# Mutations in a helical minibinder against a DUF4326 domain-containing protein

A tryptophan, one residue from the end of the chain, marked the site studied on the DUF4326 domain-containing protein from Poribacteria bacterium. The site also included a tyrosine-bearing helix and loops containing prolines and basic residues. The binder had 68 residues and met the target with two helices. All structures and outcomes described here were computed rather than measured, and they remain plausible but untested predictions.

Target sequence: MRLPTSLKAVSMMPLKENKVPRVYNKRRPREIPEDAVYVGRPSPWGNPYKVSHTKTREQAIREFQTYAELKDFYEKDWLTPLKGKDLVCWCSPLPCHADVLLRMANEDIETKRARHAEIGWP

Starting binder sequence: SARKARIRRKLRKLKRMMEVYEPGVRYAAADADDDDDDAAAAAKYTKKNKKVLKKPKAHYKKMEKLLQ

Initially, binder I7, K10, K13 and L14, on helix 1, lay against the target's C-terminal segment, A117 to P122. Binder M17, V20 and Y21 met the target helix bearing E63, T66, Y67 and L70. Binder helix 2 ran past target Y49 and Y74 to W121.

## Round 1: L66I

Judged against the starting design, the L66I variant's predicted hold on the target was looser. Binder L66, near the end of helix 2, had rested against target W121 and P122, whereas isoleucine made no lasting contact. The two side chains are equal in size, so the loss probably reflected shape: isoleucine branches closer to the backbone. Leucine was retained.

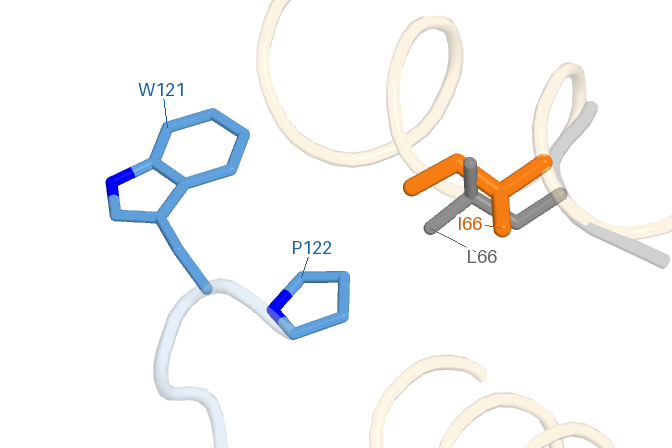
L66I beside target W121 and P122, with the old side chain in gray, the new one in orange and target residues in blue. The close-ups each come from a single predicted structure, whose polar contacts are dashed; the description keeps to bonds found in a majority of the models.

## Round 2: L14I/V20A/A32F/L66M

Under L14I/V20A/A32F/L66M, computed affinity went down sharply. Binder I14 still met target I119, and binder M66 still met target W121 and P122. On helix 1, the smaller A20 kept target T66 but lost E63, while F32 newly reached target R41 and W90. The binder shifted, and its Y21 left target E63 and T66. No single mutation could be blamed, and the set was discarded.

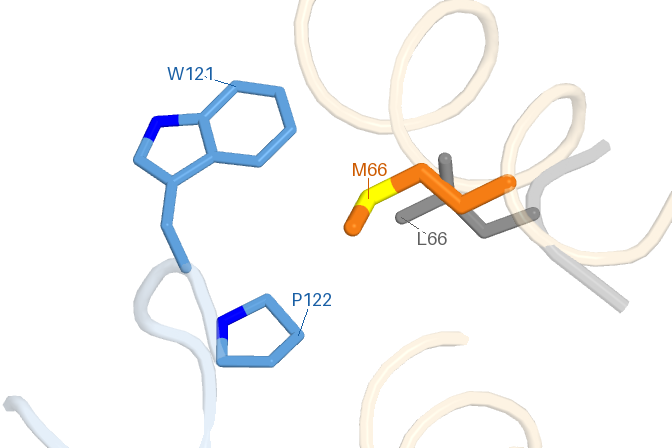
L66M with target W121 and P122.

## Round 3: K48W

Given K48W, modelled binding dropped. The lysine, on binder helix 2, had hydrogen-bonded to the backbone of target P48 and leaned on Y49. Tryptophan instead lay against target S43 and P44, with the binder docked differently. A rigid ring probably could not stand in for a flexible, amine-tipped chain here, and the starting design remained the best so far.

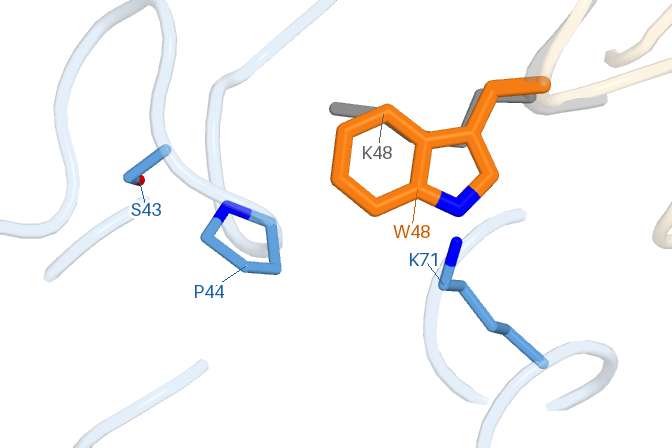
K48W with target S43, P44 and K71, the old binder superposed on the new placement.

## Round 4: Y27R

The Y27R variant was predicted to hold the target more firmly than the starting design. The tyrosine, on binder helix 1, had only grazed target Q59 and E63. Arginine rested against target P48, although close to the like-charged K50.

The binder also shifted: its V20 gained a backbone hydrogen bond and close contact with target Y49, and its Y21 reached target L70, while some contacts with target E118 and I119 lapsed. This reseating may have mattered more than the new charge. Y27R was carried forward.

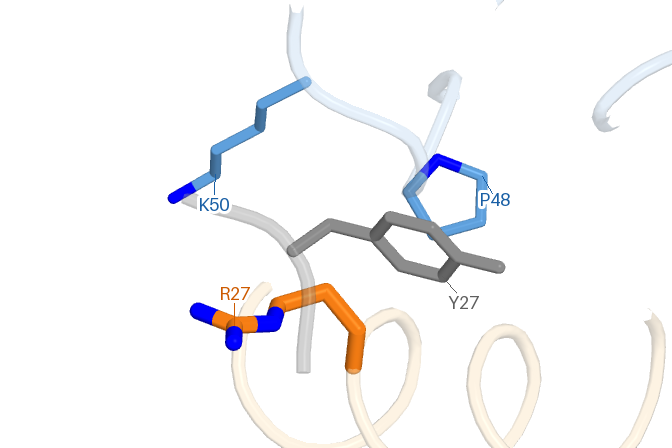
Y27R with target P48 and K50, the old binder superposed on the new placement.

## Round 5: Y21N

Under Y21N, predicted affinity fell steeply. Binder Y21, on helix 1, had lain across target Y67, L70 and K71. Asparagine kept only Y67 of these and hydrogen-bonded to target Y49. The binder moved, and its D31 lost a salt bridge to target R41. The new hydrogen bond apparently could not replace the broad surface of an aromatic ring, and tyrosine was kept.

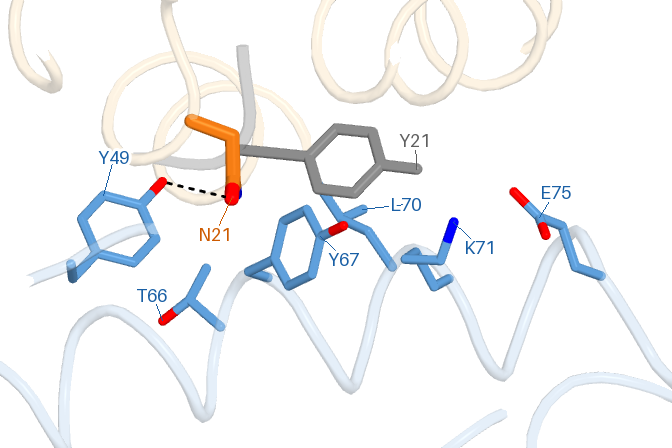
Y21N with target Y49, T66, Y67, L70, K71 and E75.

## Round 6: V20Y/V25Y

Binding, given V20Y/V25Y on helix 1, was computed to drop. Binder V20 had fitted against target Y49, E63 and T66, but tyrosine touched only T66 and lost the backbone hydrogen bond to Y49. Binder Y25 found no stable partner, and the binder shifted. Position 20 may have been too confined for a ring, although the pair did not isolate that effect. Neither mutation was kept.

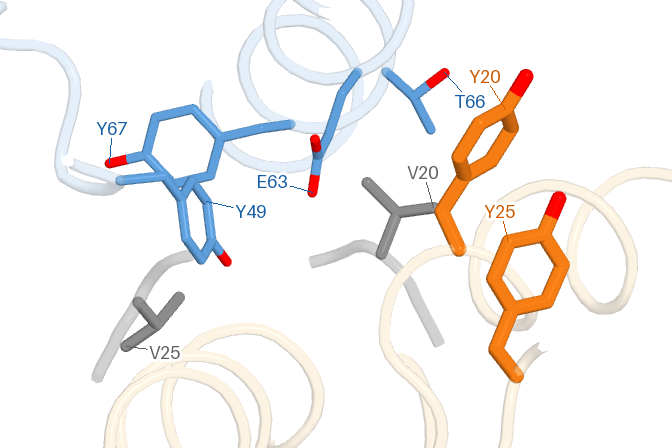
V20Y/V25Y with target Y49, E63, T66 and Y67.

## Round 7: P23R/R27E

Judged against the best design so far, the P23R/R27E variant's modelled hold was firmer. Binder P23 had made no lasting contact, whereas arginine formed a salt bridge with target E63. At binder position 27, glutamate removed a positive charge near target K50 and paired with target K55, though it lay near the acidic E63. Binder D31 also gained a salt bridge to target K50.

Better charge matching was a likely cause, and removing a proline may have steadied helix 1. Both mutations were carried forward, their separate shares unknown.

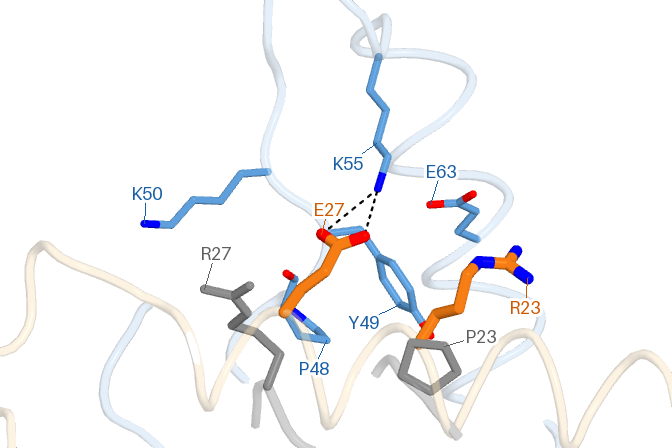
P23R/R27E with target P48, Y49, K50, K55 and E63.

## Round 8: Y45Q

Under Y45Q, expected affinity held roughly steady. Binder Y45, on helix 2, had covered target P42, S43 and P44, while glutamine only brushed P44. The ring's contact with this loop therefore seemed to contribute little. The mutation was not adopted.

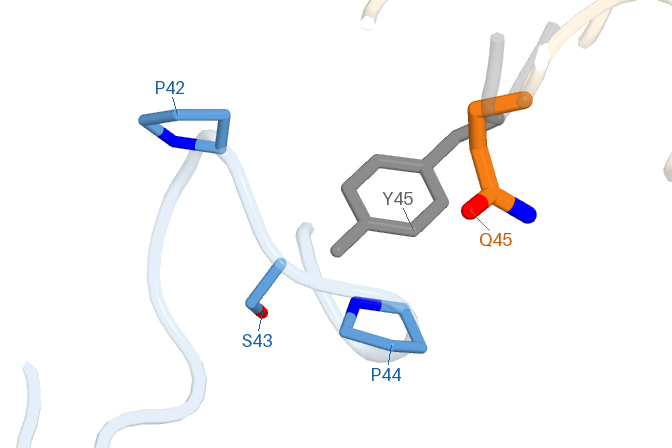
Y45Q with target P42, S43 and P44.

## Round 9: E27I/D38E/A41E/V52L

Given E27I/D38E/A41E/V52L, predicted binding rose. On binder helix 2, V52 had scarcely reached target K71, Y74 and E75, and the longer leucine settled against them. Binder I27 gave up the salt bridge to target K55. Binder E38 touched target P42 more lightly than aspartate had, while binder E41 preserved alanine's contact with that proline.

Elsewhere, binder K13 and L14 met target I119, and binder K55 hydrogen-bonded to the backbone of target Y74. Leucine filling a gap was a plausible explanation, but it was not tested alone. All four mutations were carried forward.

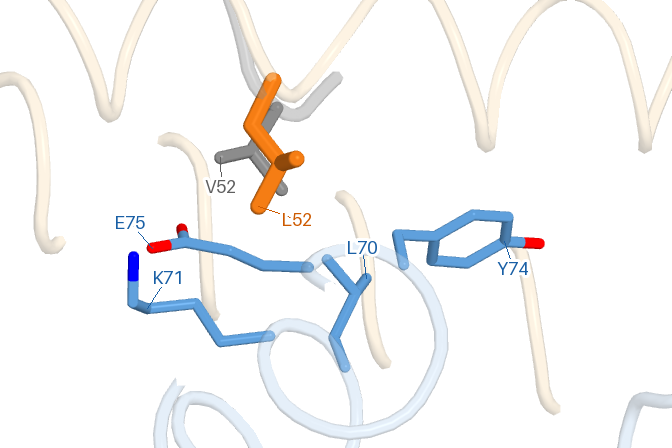
V52L with target L70, K71, Y74 and E75.

## Round 10: Y21T/Y45Q

The Y21T/Y45Q variant's computed hold was looser than that of the best design so far. Binder T21 retained target Y67 and L70 but lost K71, and binder Q45 kept only target P44. Binder L52 also came away from target Y74. Because Y45Q had been about neutral in an earlier background, the smaller residue at position 21 was the likelier cause, consistent with round 5. The pair was discarded.

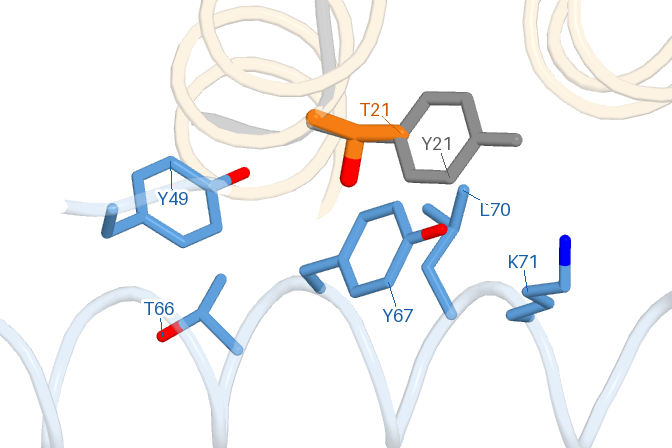
Y21T with target Y49, T66, Y67, L70 and K71.

## Round 11: I7M/K10H/G24L/A42K

Under I7M/K10H/G24L/A42K, modelled affinity went down greatly. Binder M7 preserved contact with target P122. Binder K10 had hydrogen-bonded to the backbones of target A117 and G120, at the end of a helix, where exposed carbonyls generally suit a positive charge. The shorter histidine lost these bonds and lay against target W121.

Binder L24 touched target P48, Y49, E63 and Y67, but the backbone hydrogen bonds from binder positions 20 and 24 to target Y49 disappeared. Binder K42 placed a like charge near target R41. Several causes were thus possible, and nothing was kept.

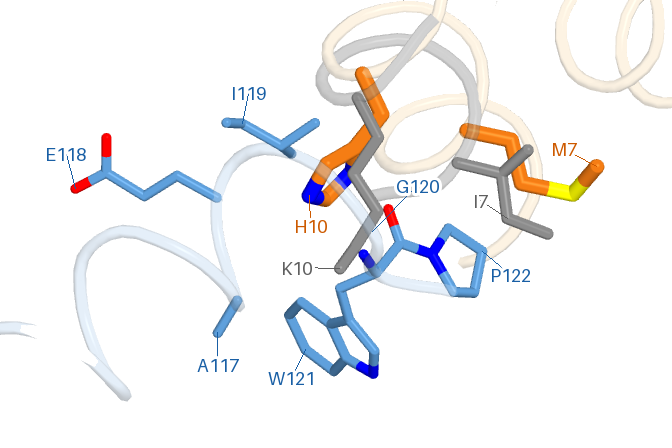
I7M/K10H with target A117 through P122.

## Round 12: V20L/G24L/P56V/K62I

Binding, given V20L/G24L/P56V/K62I, was predicted to drop sharply. On helix 2, V56 and I62 maintained the contacts with target Y74 and W121, respectively. On helix 1, L20 touched only target T66, L24 met target Y49 and E63, and neither position kept its backbone hydrogen bond to Y49. As in round 11, added bulk may have kept this target tyrosine from the binder's backbone. The set was rejected.

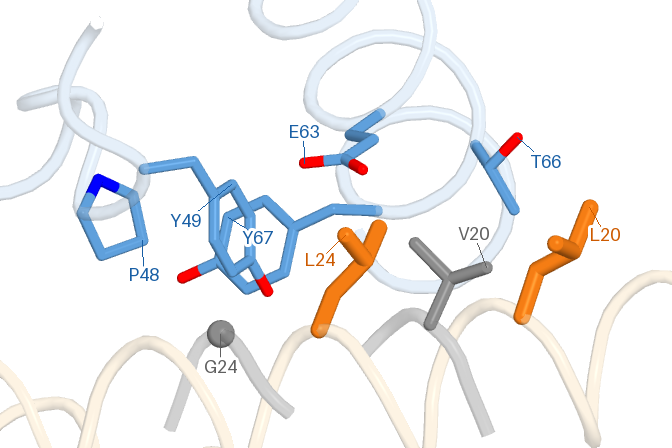
V20L/G24L with target P48, Y49, E63, T66 and Y67.

## Round 13: D31N/A42R

Against the best design so far, the D31N/A42R variant's predicted hold was neither clearly firmer nor looser. At binder position 31, on helix 1, salt bridges to target R41 and K50 gave way to a hydrogen bond with K50. Binder R42, like alanine, only skimmed target P42. The salt bridges appeared dispensable, perhaps because water competes for such charges. The design was left unchanged.

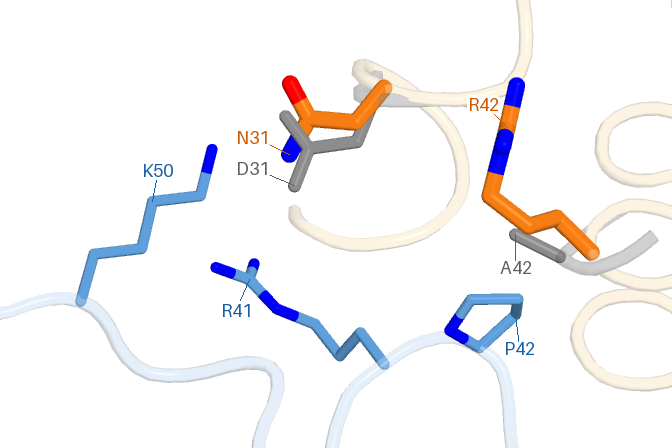
D31N/A42R with target R41, P42 and K50.

## Round 14: H59K

Under H59K, computed affinity went down steeply. Binder H59, on helix 2, had nestled among target F73, Y74, G120 and W121, hydrogen-bonding to Y74 and the backbone of I119. Lysine kept only the backbone bond, and binder I7 and K10 slipped from target P122 to W121. This aromatic pocket appeared to suit a compact ring that could both fill space and form hydrogen bonds. Histidine was retained.

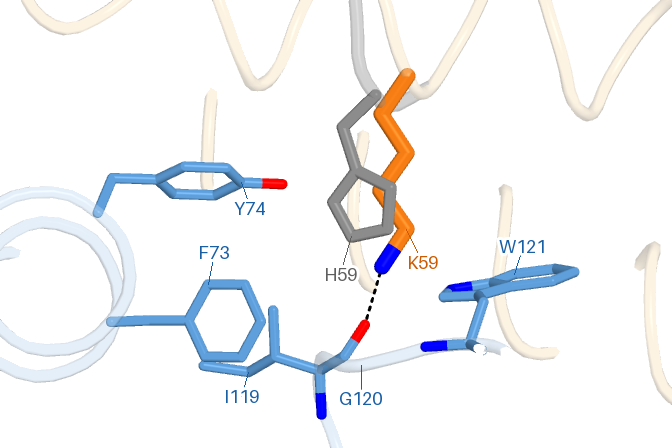
H59K with target F73, Y74, I119, G120 and W121.

## Round 15: Y45E/L52F

Given Y45E/L52F, expected binding dropped. Binder E45 lost touch with target P42, S43 and P44. Binder F52 kept target K71 and Y74 and exchanged E75 for L70, while binder K13 and L14 left target I119. Glutamine had been tolerated at position 45, so either the new charge there or the bulk at 52 could have been responsible. The contacts did not settle which, and both mutations were dropped.

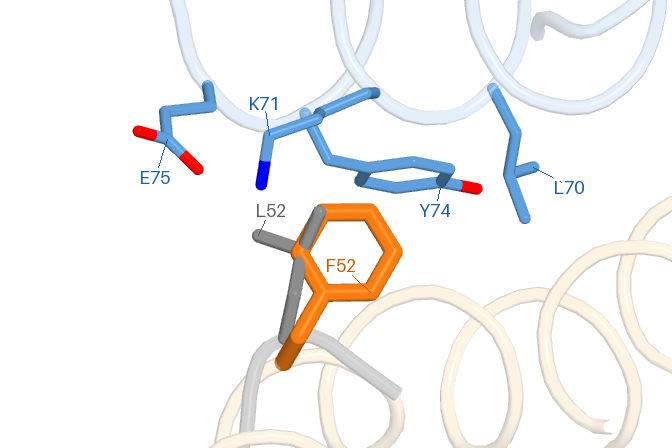
L52F with target L70, K71, Y74 and E75.

## Round 16: K62A

The K62A variant's modelled hold was about as firm as that of the best design so far. Alanine, on binder helix 2, touched target W121 as lysine had, suggesting that the long chain and its charge added little. The mutation was not adopted.

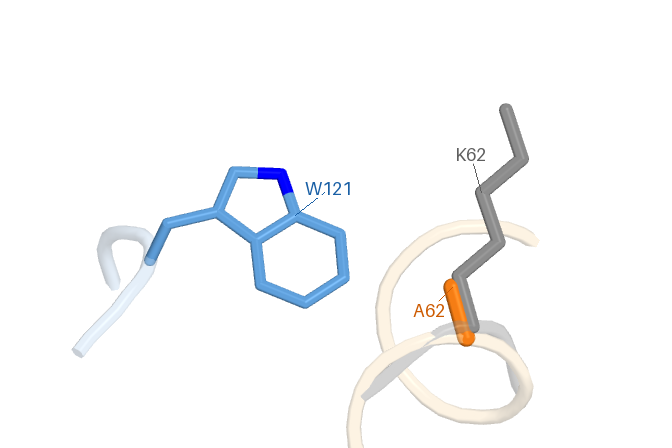
K62A with target W121.

## Round 17: K13R/V20F/D31P/Y45L

Under K13R/V20F/D31P/Y45L, predicted affinity fell greatly. Binder R13 kept the salt bridge to target E118 but no longer lay snugly against E118 and I119. Binder F20 kept its backbone hydrogen bond to target Y49 but lost its close fit with that residue. Binder P31 and L45 made no stable contacts. Proline may also have distorted helix 1, although the causes could not be separated. The set was discarded.

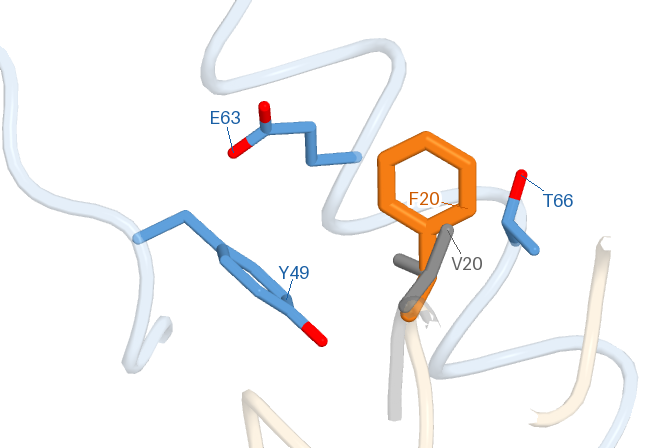
V20F with target Y49, E63 and T66.

## The final design

The best design overall came from round 9 and differed from the start by P23R/Y27I/D38E/A41E/V52L. It was predicted to bind far better than the starting design, and its interface was modelled with confidence.

Final binder sequence: SARKARIRRKLRKLKRMMEVYERGVRIAAADADDDDDEAAEAAKYTKKNKKLLKKPKAHYKKMEKLLQ

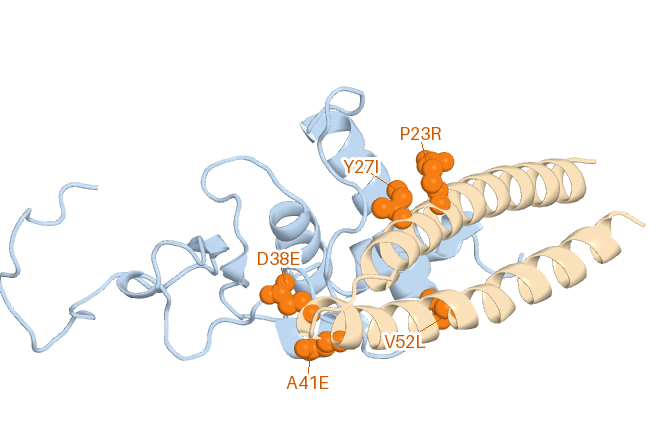
The final complex, with the target in pale blue, the binder in pale orange and side chains that differ from the start as orange spheres.

## What this target wants from a binder

The predictions most clearly favored two binder rings, each tested by a single mutation: histidine at 59, between target F73, Y74 and W121, and tyrosine at 21, across target Y67, L70 and K71. Leucine at 66 suited target W121 and P122 better than isoleucine did.

Less direct evidence, from combined mutations, favored valine at 20 and glycine at 24 beside target Y49, lysine at 10 for the target's C-terminal backbone, leucine at 52 against target Y74, and arginine at 23 opposite target E63. Binder position 27 took varied side chains in improved designs, while Y45Q, K62A and D31N/A42R made little difference.

The predictions disfavored small polar residues at 21, lysine at 59 and, in the starting design, tryptophan at 48. Every variant that changed position 20 or enlarged position 24 also fared worse, though always alongside other mutations. Overall, they favored close shape matching and intact backbone hydrogen bonds over added bulk.